Target, a putative peptidoglycan binding domain-containing protein from a Thorarchaeota archaeon: MAELERIFKIYDTTLLSREDPSRLLCIEGALALQIQEALVKTGFLDFVQEGFPESASRALQEWINTNNFENKARDDGMIWQSVLDFLLNQ

Starting nanobody (VHH), numbered sequentially along the chain: QVQLVESGGGLVQAGGSLRLSCAASGSVTSDTNYGWYRQAPGKQRDFLAVIFSSGSTAYADSVKGRFTISRDNAKNTAYLQMNSLKVEDTAVYYCAANLESRGGETYWGQGTQVTVSS

Modelled complex:
């Protein structure tokens, strides 16, 4: 059961991300600031940070997990446009 | 503990300018970062500008080119120069201080009202 659930989750995440790879964005510069300002509004980040340090990355990950975007979560400094759109329109 | 007092708010005509001040007192350190935020009635608090202890600055797109954040470390004071003001800039403006040496604790002022009339 656990092995099947893990296998299904892997397929679900990969197949159900459903975004064209051209909709991946690098979190840097103006975008890094926009993401952080949105996270401050939500309460997941206390204060905007210089760059996009681990504290900002953790705040983003916590927001993603809380808002049920786990199948679009990343750890490579990139964000899907769909996730970004939802975060910025909160 | 840190206390922040904003000043310089008021009524101004559209197209005008105001300069806000944020005086910090108490356990303020050289690694303090200052930010300006605003909140209009019924809306979420918006980020405007930040000045880091490094001297680097960043601005929200909505105010870039019109607002300038600066600091005077000798006076433990941050400033927000606001030019080309618009009616939509009407809000309560808050100063925030983020103390890196205190685990990133953030302190807020009580706010100062800015009202832009057409």
């Amino acid at each position: 059961m656990a092995e099947l659930e893990r296998i299904f989750k892997i397929y679900d995440t990969t197949l159900l991300s459903r975004e064209d790879p051209s909709r991946l964005l690098c979190i840097e510069g103006a975008l890094a600031l926009q993401i952080q300002e949105a996270l401050v509004k939500t309460g997941f980040l206390d204060f905007v940070q210089e760059g996009f340090p681990e504290s900002a990355s953790r705040a983003l990950q916590e927001w993603i997990n809380t808002n049920n975007f786990e199948n679009k979560a990343r750890d490579d400094g990139m964000i899907w446009q769909s996730v970004l759109d939802f975060l910025l329109n909160q | 503990q840190v206390q922040l007092v904003e000043s310089g708010g008021g009524l101004v005509q559209a197209g005008g300018s105001l300069r806000l001040s944020c005086a910090a007192s108490g356990s303020v350190t050289s690694d303090t970062n200052y930010g300006w935020y605003r909140q209009a009635p019924g809306k979420q608090r918006d980020f405007l500008a930040v000045i880091f202890s490094s001297g680097s600055t960043a601005y929200a797109d909505s105010v870039k080119g019109r607002f300038t954040i600066s600091r005077d470390n000798a006076k433990n004071t941050a400033y927000l120069q606001m030019n080309s003001l618009k009616v939509e800039d009407t809000a309560v403006y808050y100063c925030a201080a983020n103390l890196e040496s205190r685990g990133g604790e953030t302190y807020w002022g009580q706010g100062t009202q800015v009202t832009v009339s057409s």

All structures and binding effects described here are computed predictions, not experimental measurements.

## Step 1: G35Y+E105Y

Binder G35, in CDR1, grazes target F47, while binder E105, in CDR3, has no lasting contact. The variant is built from the current lead, here the starting design, and is predicted to be much the weaker binder.

Y35 meets target F47 and hydrogen-bonds to the target V48 backbone, while Y105 stays clear of the target. Binder W108 reaches target F47, but binder N33 and V50 lose it, and the salt bridge from binder D46 to target K41 breaks. The added bulk may rearrange an existing fit.

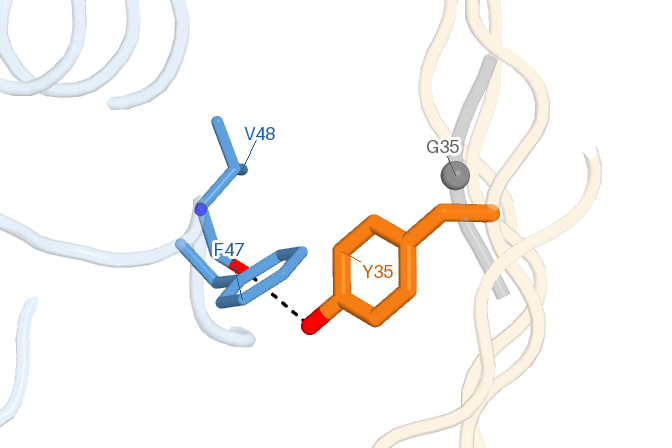
G35Y beside target F47 and V48, with the old side chain in gray, the new one in orange and target residues in blue. Throughout, dashed lines are the polar contacts of just the one model drawn; the description keeps to bonds found in a majority of the models.

## Step 2: N98W

Binder N98, in CDR3, rests against target F47. Here is what N98W does in the model: it sharply lowers affinity.

The variant has no reliable placement on the target, so its contacts cannot be read. Tryptophan is far larger than asparagine and may not fit beside the target's ring.

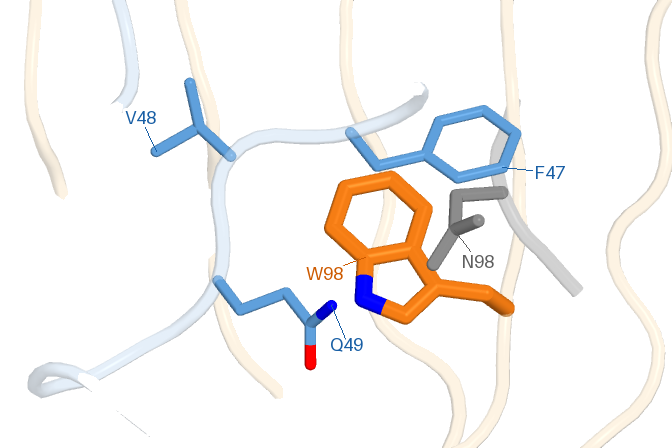
N98W with target F47, V48 and Q49.

## Step 3: G35T+F52M

Binder G35 brushes target F47, and binder F52, in CDR2, lies across target V48, Q49 and E50. This variant is expected to bind far more weakly than the current lead.

No dependable binding arrangement emerges. Threonine adds a branch where there was no side chain, and methionine replaces a rigid ring with a flexible chain. Either could be responsible.

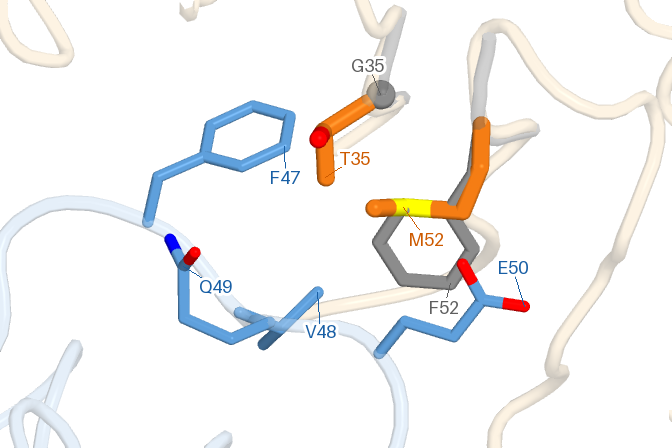
G35T+F52M laid onto the earlier design's pose, with target F47, V48, Q49 and E50.

## Step 4: G35S+F52D

The same binder positions change: G35 at the edge of target F47, and F52 along target V48 to E50. Built from the current lead, this variant is the weaker binder by a wide predicted margin.

Its position on the target is uncertain. Aspartate removes a nonpolar face and would bring negative charge near target E50, though serine's share in the loss is unknown.

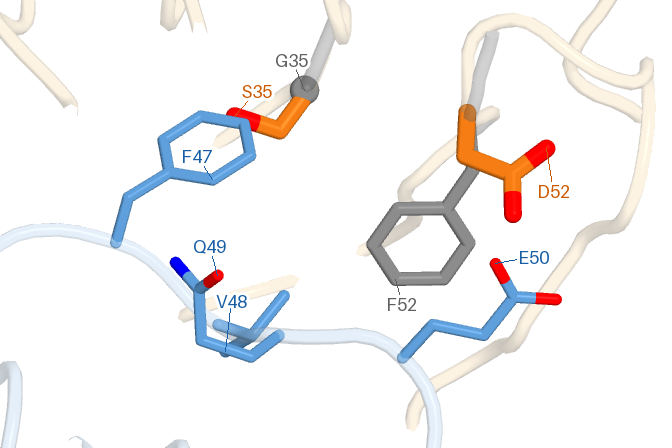
G35S+F52D laid onto the earlier design's pose, with target F47, V48, Q49 and E50.

## Step 5: F52L+S56T

Binder F52 covers target V48 to E50, and binder S56, also in CDR2, hydrogen-bonds to target E50. Together, the edits lower predicted affinity steeply.

The model cannot settle on a complex. Leucine keeps the hydrophobicity and threonine keeps the hydroxyl, so shape may matter here, at one position or both.

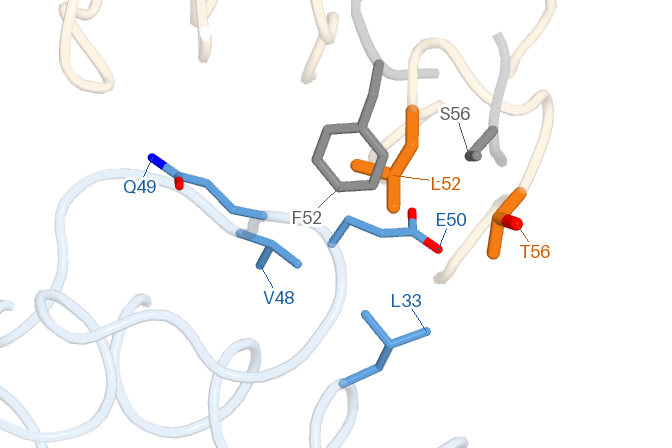
F52L+S56T with target L33, V48, Q49 and E50.

## Step 6: F52Y+S54D

Binder F52 leans on target V48 to E50, while its CDR2 neighbor S54 hydrogen-bonds to target E50. The prediction is for much weaker binding than the current lead.

No trustworthy pose is found. Aspartate swaps a hydrogen-bond donor for a charge that could repel target E50. Because the edits come together, this step does not show whether tyrosine alone is tolerated.

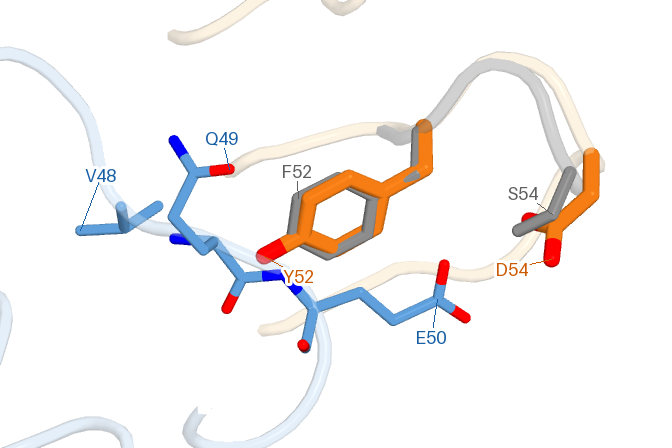
F52Y+S54D laid onto the earlier design's pose, with target V48, Q49 and E50.

## Step 7: F52I

Binder F52, with its ring against target V48, Q49 and E50, now changes alone. The variant is modelled as a far weaker binder than the current lead.

It docks in no convincing way. Isoleucine is also hydrophobic, which suggests that this stretch of target loop needs the broad, flat surface of phenylalanine.

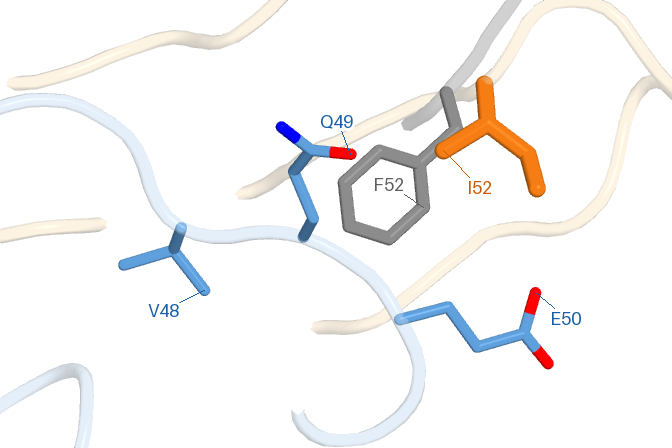
F52I with target V48, Q49 and E50.

## Step 8: S54T

Binder S54 offers its hydroxyl to target E50. This edit leaves predicted affinity about unchanged, and the current lead stays.

T54 keeps the hydrogen bond and also presses against target E50. The hydroxyl is probably the useful part, with the extra methyl accommodated but adding little.

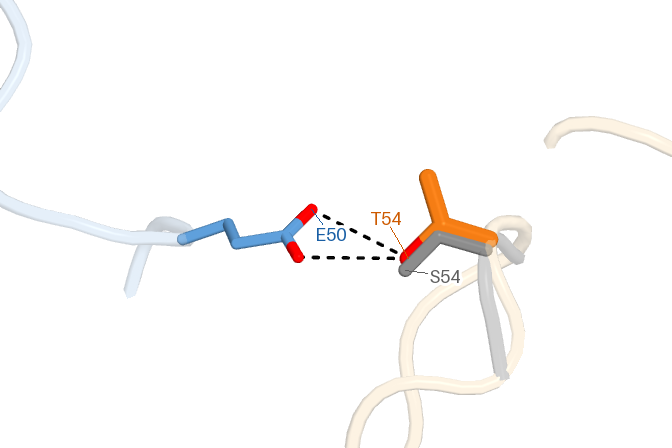
S54T with target E50.

## Step 9: G35Y

Binder G35, only just in reach of target F47, changes alone. The variant is predicted to bind more weakly than the current lead.

Y35 contacts target F47 and V48 and hydrogen-bonds to the latter's backbone. Binder W108 again gains target F47, while binder N33, V50 and N98 lose it. Glycine seems to leave room for the target's ring, and filling that room costs more than it returns. The predicted loss is smaller than in step 1, so E105Y probably adds harm there.

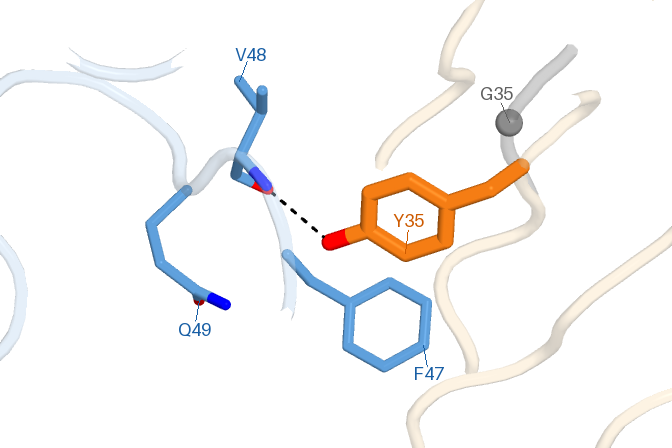
G35Y with target F47, V48 and Q49.

## Step 10: N33P+G35D

In CDR1, binder N33 sits against target F47 and binder G35 skims it. Compared with the current lead, the variant is predicted to be much the weaker binder.

The model gives it no clear seat. Proline could distort the loop, and aspartate could bury a charge beside the target's nonpolar ring. The effects cannot be separated.

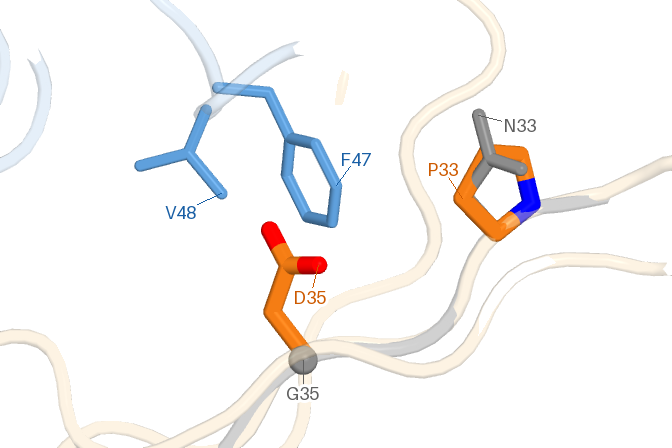
N33P+G35D laid onto the earlier design's pose, with target F47 and V48.

## Step 11: F52K

Binder F52 spans target V48, Q49 and the acidic E50. Here is what lysine does in its place: it greatly lowers computed affinity.

The complex is left poorly defined. Lysine could in principle pair with target E50, but a thin, charged chain apparently cannot stand in for the ring.

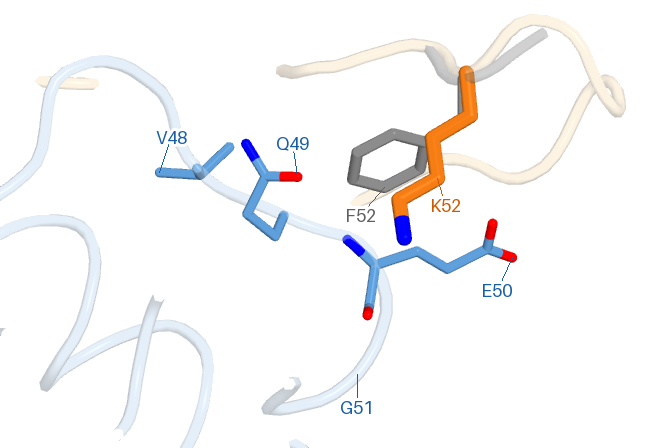
F52K laid onto the earlier design's pose, with target V48, Q49, E50 and G51.

## Step 12: T106R

Binder T106, in CDR3, touches target F47. The variant is expected to show far weaker binding than the current lead.

There is no credible pose to inspect. Although the acidic target D46 is nearby, arginine may be too long or too highly charged for a place beside target F47.

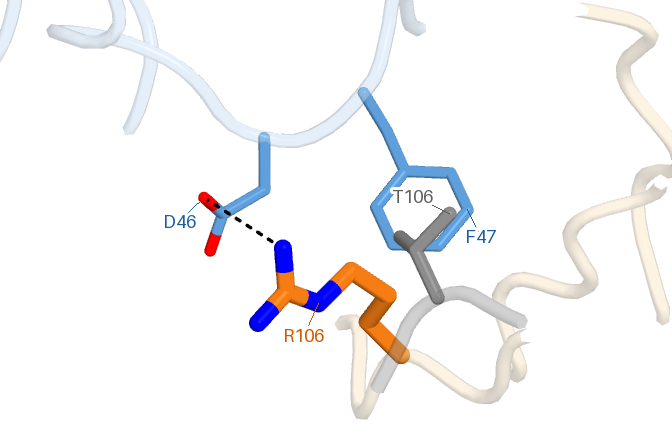
T106R with target D46 and F47.

## Step 13: Y59K

Binder Y59, in CDR2, makes only glancing contact with target L33. The variant is predicted to be neither clearly stronger nor weaker than the current lead, and is not kept.

K59 is just as loosely associated with target L33. The position appears peripheral enough to accept this large chemical change.

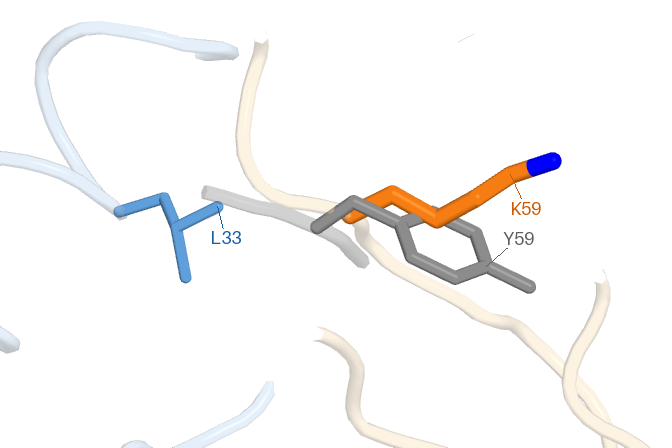
Y59K with target L33.

## Step 14: G104Y

Binder G104, in CDR3, has no persistent contact with the target. This edit raises predicted affinity, and the variant becomes the current lead.

Y104 lies against target Q49. Unlike position 35, this glycine seems to border open space, where a ring can extend the interface without displacing other contacts.

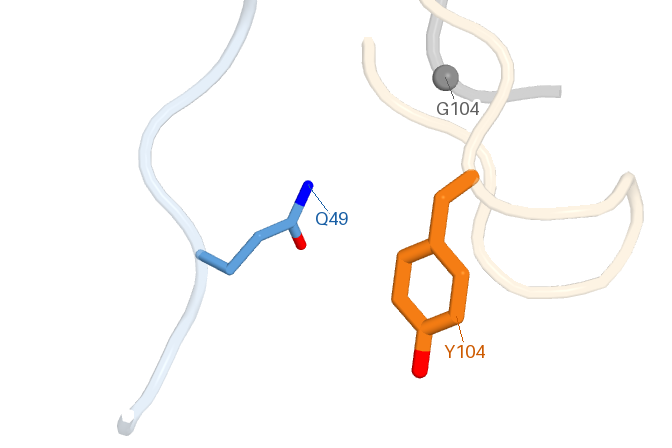
G104Y with target Q49.

## Step 15: L99I+E100P

Neither binder L99 nor E100, both in CDR3, steadily touches the target. The variant is expected to bind more strongly than the current lead, and it takes over, carrying G104Y with it.

I99 and P100 also stay off the target, but binder Y104 now reaches target P53 and binder T106 reaches target D46. A branched residue followed by proline may stiffen CDR3 in a helpful shape. Neither edit can be credited alone.

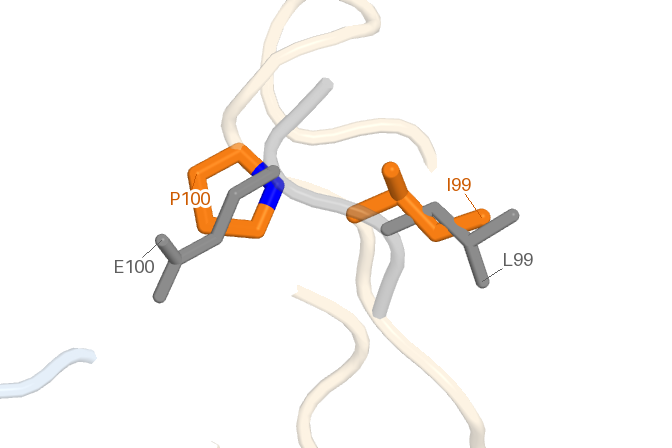
L99I+E100P, with no target residue close enough to be drawn.

## Step 16: Y34W+F52N

Binder Y34, in CDR1, lightly touches target F47, and binder F52 rests along target V48 to E50. Built from the current lead, this variant is much the weaker binder in the model and is dropped.

W34 remains marginal. N52 hydrogen-bonds to target E50 but gives up the ring's packing. Binder S54 loses its hydrogen bond to target E50, binder N98 loses one to target Q49, and binder Y37 leaves target V40. Removing the ring is a likely cause, given steps 7 and 11, though Y34W may contribute.

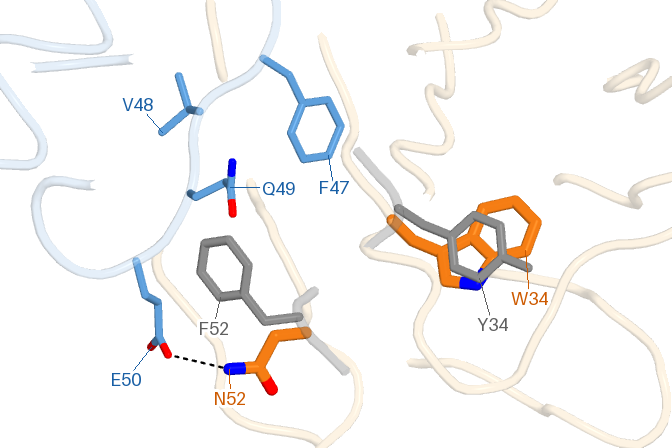
Y34W+F52N with target F47, V48, Q49 and E50.

## Step 17: Y59V+N98V

In the current lead, binder Y59 grazes target L33 and E37, while binder N98 touches target F47 and hydrogen-bonds to target Q49. These edits cut predicted affinity heavily, and the current lead stays.

V59 has no steady contact. V98 touches target F47 and Q49 but cannot make the side-chain hydrogen bond. Binder N33 loses target F47, binder F52 loses target V48, and binder Y104 loses target S55. Since position 59 tolerates lysine and position 98 fares badly with tryptophan, N98V is the likelier cause, though it is not tested alone.

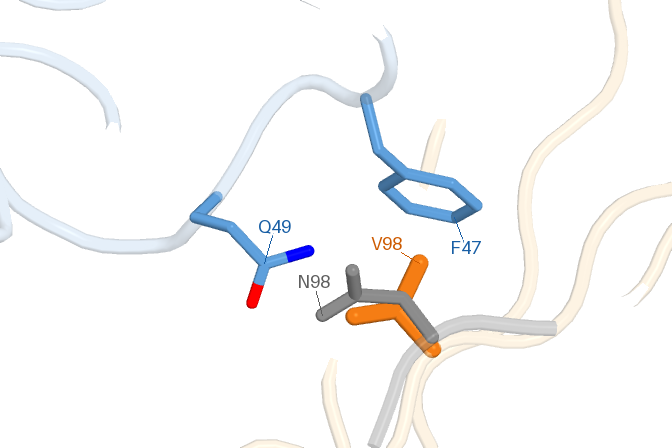
N98V with target F47 and Q49.

## What the predictions favor

The best design is the one from step 15, carrying L99I+E100P+G104Y. It is predicted to bind far better than the start, with a confidently modelled interface.

Its sequence: QVQLVESGGGLVQAGGSLRLSCAASGSVTSDTNYGWYRQAPGKQRDFLAVIFSSGSTAYADSVKGRFTISRDNAKNTAYLQMNSLKVEDTAVYYCAANIPSRGYETYWGQGTQVTVSS

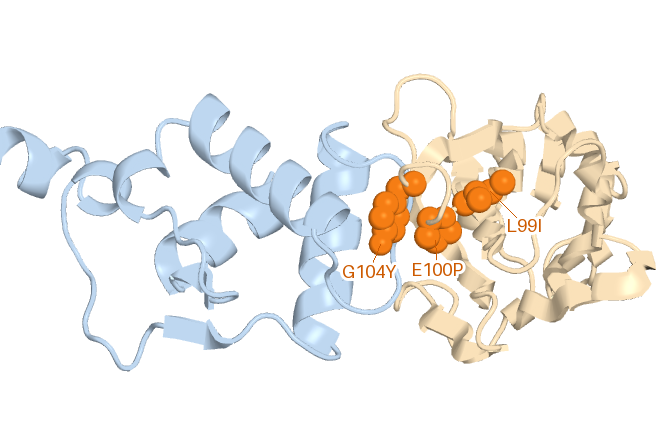
The whole final complex, with the target in pale blue, the binder in pale orange and side chains that differ from the start as orange spheres.

The interface centers on target F47, surrounded by binder N33, Y37, V50, A96, N98 and T106. The predictions favor leaving its space open: glycine at binder 35 and compact polar residues at 98 and 106, where asparagine hydrogen-bonds to target Q49 and threonine to target D46.

Along target V48 to E50, they favor phenylalanine at binder 52, with small hydroxyl side chains at 54 and 56 facing target E50. Serine and threonine both serve at 54. On the helical side, binder F47 covers target L33 and E37, binder A58 meets target L33, and binder D46 forms a salt bridge with target K41, though no step edits these positions.

The predicted gains come from CDR3: tyrosine at binder 104, against target Q49, P53 and S55, and the I99 and P100 pair that may shape the loop. The models disfavor bulk around target F47 and replacing the ring at binder 52. Variants that put acidic residues beside target E50 also fare poorly, though always with another edit present.